Shaping a nanobody to a cupin domain protein

How can a binder fit a surface that mixes hydrophobic side chains, charged groups and exposed backbone? This site on a cupin domain protein from Shimwellia has all three: strands bearing I48, L67 and V117, the nearby acids D65 and E119, and loops rich in glycine and proline. A partner must cover the nonpolar parts without stranding polar groups away from water.

Target sequence: MKRPDYIKHWHVLEGPDNAGYPGSDEKFAISTPVARHVGLRRLGVSHIRLPPGRRTSYPYAQSSDELYIYVLEGYPQVWVNGSLHELSPGDSVGFVPGTGLCHTFLNNTAEDVRFLVVEEPPHPDNRTYFPLNPGYAATRHDRWIDHPPQFFGAHDGKPDQLKKPRR

Starting nanobody (VHH): QVQLVESGGGLVQAGDSLRLSCAASGRAFSVKSMGWFRQAPGKERERVASIEIRNEKKDYADSVKGRFTISRDNAKRTLYLQMNTLKPEDTAVYYCAALGPFGVFYWGQGTQVTVSS

This is the structural model for those sequences.
Amino acid sequence: MKRPDYIKHWHVLEGPDNAGYPGSDEKFAISTPVARHVGLRRLGVSHIRLPPGRRTSYPYAQSSDELYIYVLEGYPQVWVNGSLHELSPGDSVGFVPGTGLCHTFLNNTAEDVRFLVVEEPPHPDNRTYFPLNPGYAATRHDRWIDHPPQFFGAHDGKPDQLKKPRR
Amino acid sequence: QVQLVESGGGLVQAGDSLRLSCAASGRAFSVKSMGWFRQAPGKERERVASIEIRNEKKDYADSVKGRFTISRDNAKRTLYLQMNTLKPEDTAVYYCAALGPFGVFYWGQGTQVTVSS
């Protein structure tokens, strides 16, 4: 049975596991831009699958672009400025641009986590800042230098699996 | 999905030119920027050139300014790198990258460029 082109399941659309940063073999989430696949150009909606032991990104903040994340499946942690917060299906997180609150999402569970991510079209003046990855930040042409000052807790934004194996 | 396929690498002599292409397969992906990176043996992967998709602002590493030109064809969803006046120190695997959600790059498989003296 063939469905119309505007009805898609994320699983059919999902592509290769190829996200990463220069100089690192760390693997990240698998992102599927579901809204773009059906032709939307203003609403940025992506399905994100985050396998066990991974995080969605280096911790970062944005100056201009809005980001909203909704937990579809699983029990991730959101890392905000060095502190972890537990999430469950149905929880959502919005990051107001310009605040400087650095964030990433961790999967320290044994099962996939899935998110819906909503974002606006990229602004040309958007700047980013990566406080825990200064070598990578130095390679970016869009560095955010005059961000508001931030205090960080002790957590380094890495899932347990990236530190040392435990049984 | 964001799948990137590079082509156009090869073996050339110093002073020659090459043009690399990167095809972005899949129907659509909202990206903020695309770029070319390279990795020489024993060195870290470094940015060569980048382009912001919406405003077409271009940026180049100092080592390639004036010699390399990044461009793209929106209709074909193809990114190009025109490399002129190649030097042996340009020898590397060249990667196409797209900046996706969360500030994470999506990488192609790479194409080898070898410049002999």

All structures and binding effects here are computed estimates, which only experiments could confirm. Residues are numbered sequentially along each chain, not by an antibody scheme. Substitutions are always in the binder, and each mutant is compared with the parent sequence, the best design up to that point.

1. What happens with R54→V in CDR2 and G103→H in CDR3? R54 lies against target P122 and P124, while the backbone of G103 hydrogen-bonds to target Y136 and R140. The pair is predicted to strengthen binding greatly and enters the parent sequence. V54 keeps the P122 contact. H103 rests against target Y60 and T128 and hydrogen-bonds to Q62 and R140. A polar ring plausibly fills space that glycine leaves empty, though neither substitution is tested alone.

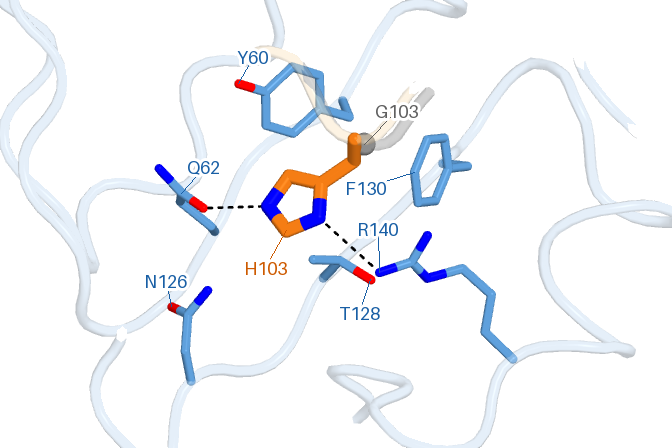
G103→H near target Y60, Q62, T128 and R140, with the old side chain gray, the new one orange and target residues blue. Dashes in these pictures mark polar contacts in a single prediction; the text follows the consensus of the predictions, so the two can differ.

2. How does the design respond to D59→E in CDR2 and V104→L in CDR3? D59 hydrogen-bonds to target H141, and V104 nestles among target A19, G20, Y21 and F28. Predicted binding is reduced, so the parent sequence stands. E59 loses the hydrogen bond, while L104 meets the same neighbors as valine. Either the lost bond or leucine's different shape could be responsible.

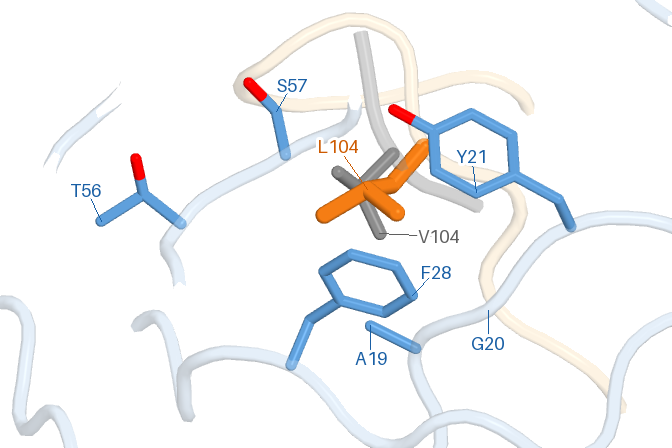
V104→L beside target A19, G20, Y21 and F28.

3. What follows from V54→F, D59→A, P101→G and F102→G together? V54 touches target P122 and D59 bonds to H141; in CDR3, P101 meets target I48, and F102 sits among I48, T56, Y60, L67 and V117. This mutant is predicted to weaken binding sharply and is dropped. All the new residues only graze the target. Emptying the hydrophobic pocket around F102 is a likely cost, and paired glycines may also loosen the loop.

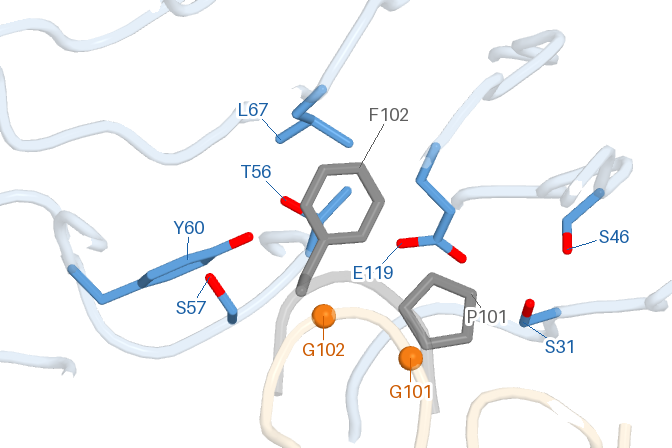
F102→G and P101→G near target T56, Y60, L67 and E119.

4. What about D59→I with F102→S? These replace the hydrogen-bond partner of target H141 and the ring in the pocket by target I48 and L67. Again predicted binding is reduced, and neither is kept. I59 lies against H141, but S102 merely brushes target S57 and Y60. A small polar side chain probably cannot stand in for the ring, although position 59 may contribute too.

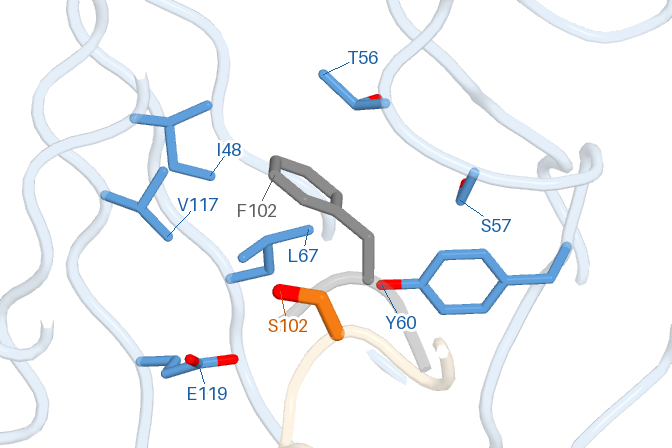
F102→S near target I48, S57, Y60, L67 and V117.

5. What does V104→A do alone? The valine contacts target A19, G20, Y21 and F28. Predicted binding is much reduced, so valine stays. Alanine retains only Y21, and binder W107 loses its packing against target G20. Valine's branched side chain appears to fill a hollow that a lone methyl group cannot.

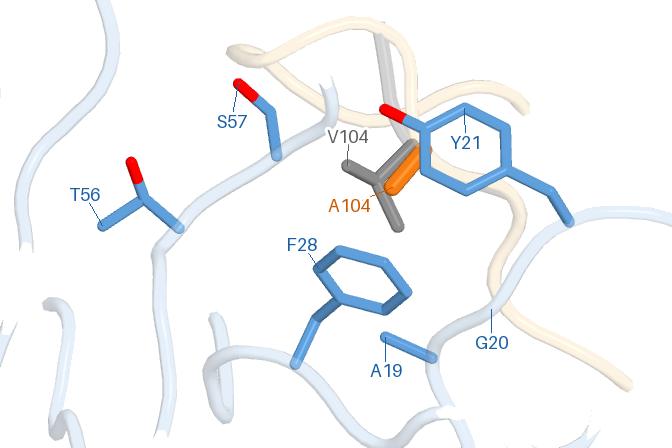
V104→A beside target A19, G20, Y21 and F28.

6. What is the effect of L99→F in CDR3? The leucine makes only glancing contact with target R140. The substitution is predicted to weaken binding greatly and is set aside. F99 does settle against R140, but binder P101 loses target I48. The larger ring may displace the loop, though the contacts hardly explain so large an effect.

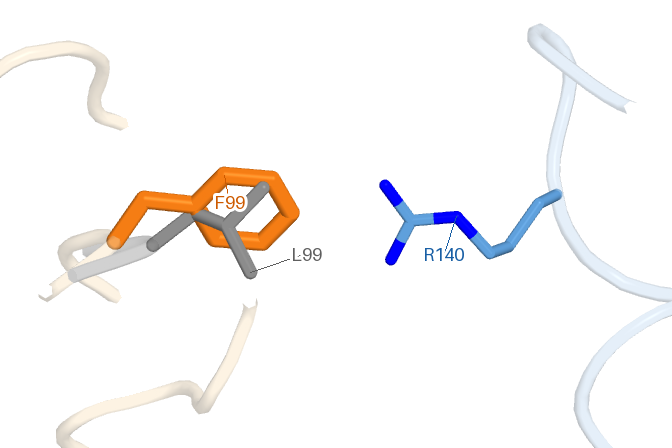
L99→F next to target R140.

7. How do V31→I and K32→R fare in CDR1? Binder V31 touches target R36 and P122, and K32 forms a salt bridge with target E119. Predicted binding is essentially unchanged, and the parent sequence remains. I31 keeps the same partners, and R32 bridges to both D65 and E119. The extra charge pairing may be offset elsewhere, since binder P101 again loses target I48.

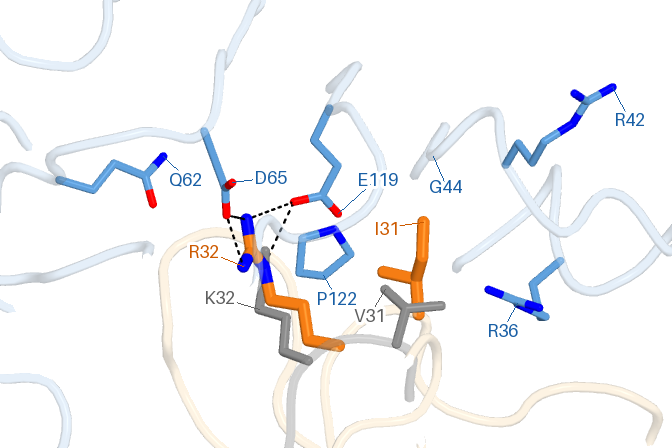
K32→R and V31→I near target R36, D65, E119 and P122.

8. What comes of combining S30→Y, K32→R, E52→V and P101→L? S30 in CDR1 has no lasting contact, K32 pairs with target E119, E52 in CDR2 skims target P124, and P101 touches target I48. Predicted binding is improved, and all four join the parent sequence. Y30 spreads across target G44 and E119 through P122, hydrogen-bonding to the backbone of R41 and R42. R32 pairs with target D65, V52 meets H141, and L101 reaches I48 and V117. The added surface coverage probably helps, but no single substitution can take the credit.

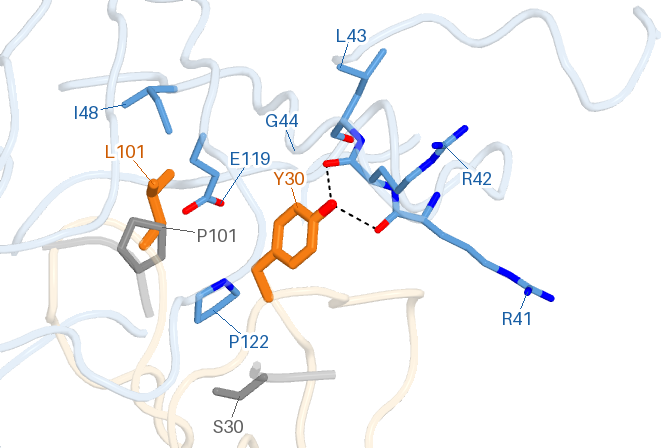
S30→Y and P101→L among target R41, R42, G44, I48, E119 and P122.

9. What if F29→T, V52→Q, L101→R and H103→M come together? F29 in CDR1 grazes target R36, V52 touches H141, L101 contacts I48 and V117, and H103 hydrogen-bonds to Q62 and R140. The combination is predicted to weaken binding severely and is discarded. T29 and Q52 make little contact. R101 gains a salt bridge with target E119 but leaves the hydrophobic patch, M103 lacks histidine's side-chain hydrogen bonds, and binder Y30 loses its bonds to the target backbone. Those losses seem to outweigh the new charge pair.

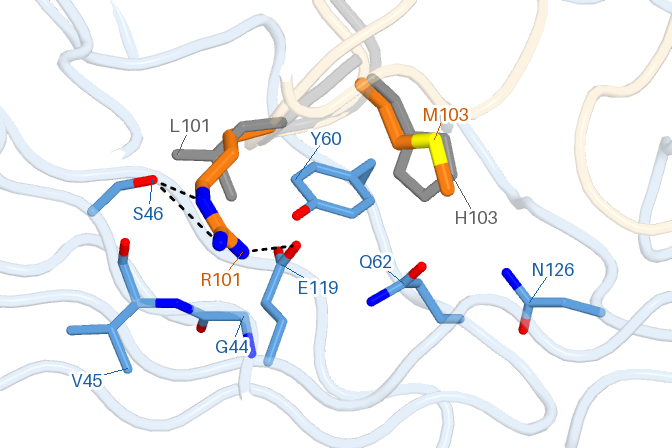
H103→M and L101→R near target S46, Y60, Q62 and E119.

10. What does F29→S do by itself? The phenylalanine has only a faint contact with target R36. Serine is predicted to strengthen binding and is carried forward. S29 sits loosely near target P33, S46 and E119, and binder Q1 gains a hydrogen bond to target S31. These contacts explain little; shedding a bulky, underused ring may let CDR1 settle.

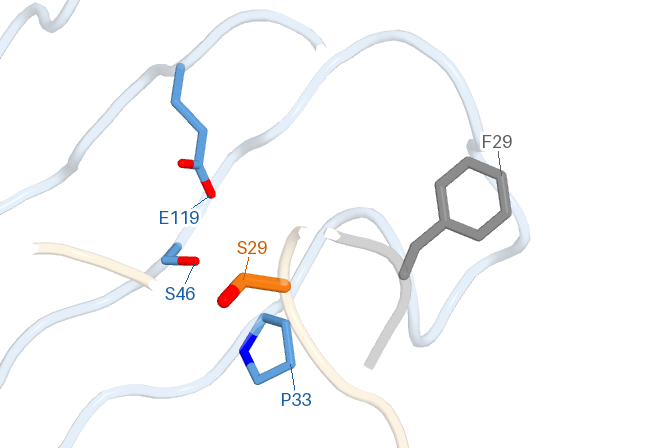
F29→S near target P33, S46 and E119.

11. How does L101→W compare? In the current parent sequence, the leucine lightly touches target S46, I48, L67, V117 and E119. Predicted binding is strongly reduced, so leucine remains. W101 lies instead against target E119, E120 and P122, where binder Y30 also sits, and Y30 loses E120. Tryptophan may be too large for the leucine's space and crowd its neighbor.

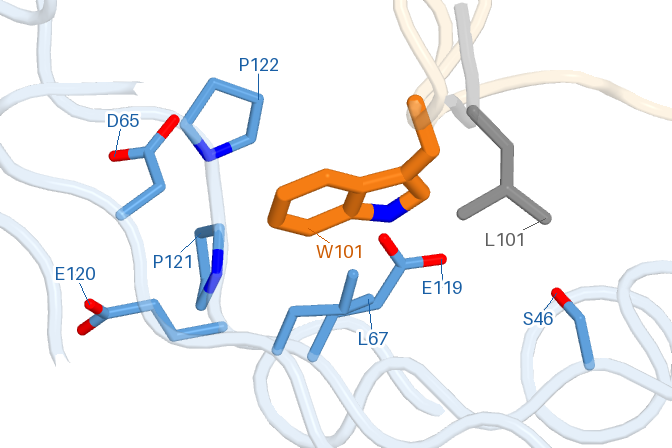
L101→W near target L67, E119, E120 and P122.

12. What results from R27→K in CDR1 with V104→P? R27 rests on target R36 and H37, and V104 occupies the hollow by target Y21 and F28. These substitutions are predicted to weaken binding and are not retained. K27 keeps arginine's partners, but P104 loses F28, and binder H103 loses its backbone hydrogen bond to target Y21. The salt bridge from binder R32 also disappears. Proline's constrained backbone may distort CDR3, though lysine's share is unknown.

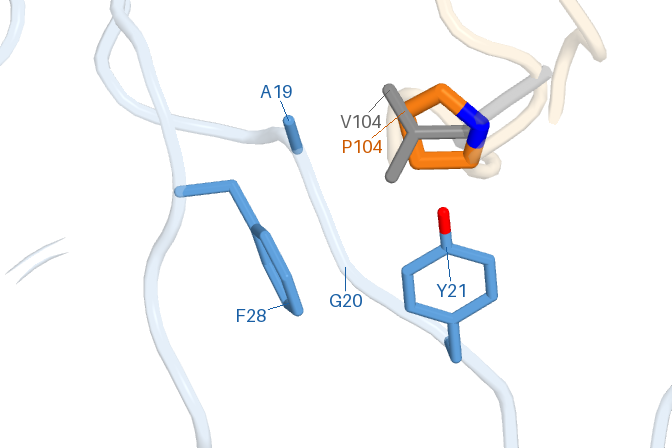
V104→P beside target A19, G20, Y21 and F28.

13. What happens with A28→P, Y30→L, L99→F and V104→L? Binder A28 skims target P33 and R36, Y30 covers the surface around G44 and P122, L99 grazes R140, and V104 sits by A19 and Y21. Predicted binding is reduced, leaving the parent sequence in place. P28 adds little, L30 holds only target G44 and E119, F99 meets R140, and L104 loses A19. The smaller footprint at position 30 may matter, but F99 is already unfavorable alone in an earlier parent sequence.

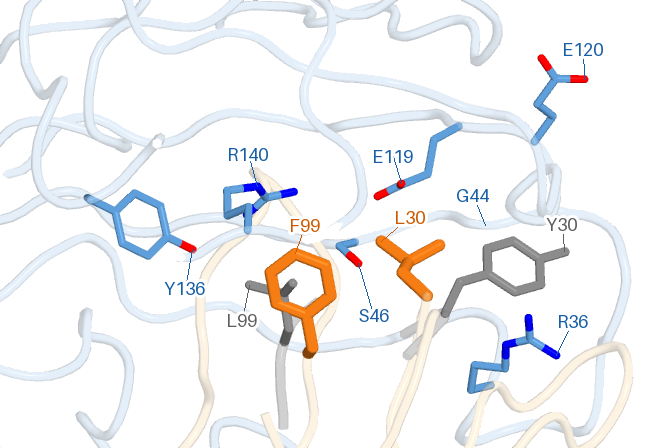
Y30→L and L99→F near target R36, G44, E119 and R140.

14. What do A28→H and L101→I bring? Both old residues make light contacts, A28 with target P33 and R36, and L101 with the strands around target V117. There is no clear change in predicted binding, and neither is adopted. H28 stays peripheral, while I101 fits against target V117 and E119. A similarly sized aliphatic side chain seems to serve about as well at 101.

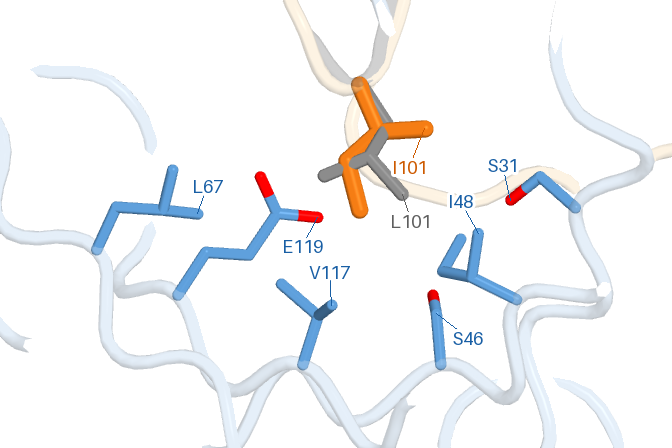
L101→I near target I48, L67, V117 and E119.

15. What is the effect of Y30→F? The tyrosine lies across target R36, G44 and E119 through P122, and hydrogen-bonds to the backbone of R41 and R42. Predicted binding is about the same, so the parent sequence keeps tyrosine. F30 loses those bonds but covers the same surface and also touches target R41 through L43. This suggests that the ring matters more than its hydroxyl.

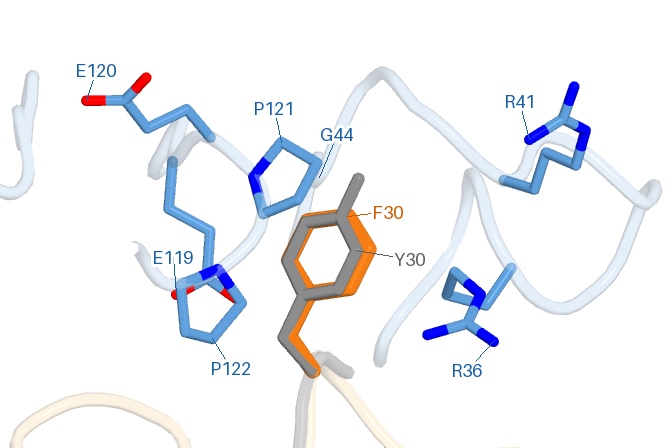
Y30→F among target R36, R41, G44, E119 and P122.

The best design overall is mutant 10, carrying F29→S, S30→Y, K32→R, E52→V, R54→V, P101→L and G103→H. Its predicted binding is greatly improved over the start, and its interface is modelled with confidence.

Final sequence: QVQLVESGGGLVQAGDSLRLSCAASGRASYVRSMGWFRQAPGKERERVASIVIVNEKKDYADSVKGRFTISRDNAKRTLYLQMNTLKPEDTAVYYCAALGLFHVFYWGQGTQVTVSS

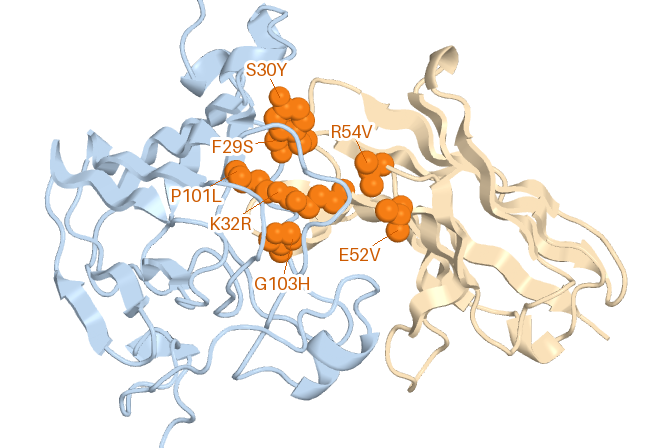
The final complex, with the target pale blue, the binder pale orange and side chains that differ from the start as orange spheres.

What does this target want from a binder? The predictions favor a closely fitted CDR3: leucine or isoleucine at 101, phenylalanine at 102 for the pocket by target I48 and L67, histidine at 103 for target Q62 and R140, and valine at 104 against target Y21 and F28. Binder F105 and W107, never varied, hydrogen-bond to the target backbone at N18 and G20. In CDR1, the predictions favor serine over phenylalanine at 29, an aromatic ring at 30 and a positive charge at 32 near target D65 and E119. The evidence for positions 32, 102 and 103, and for the valines at 52 and 54, comes only from combined substitutions.

The predictions argue most clearly against phenylalanine at 99, tryptophan at 101 and alanine at 104. Mutants that shrink 102, put leucine or proline at 104, or put arginine at 101 also fare worse, in each case alongside other substitutions. Side chains sized to their pockets appear to count for more here than an added salt bridge.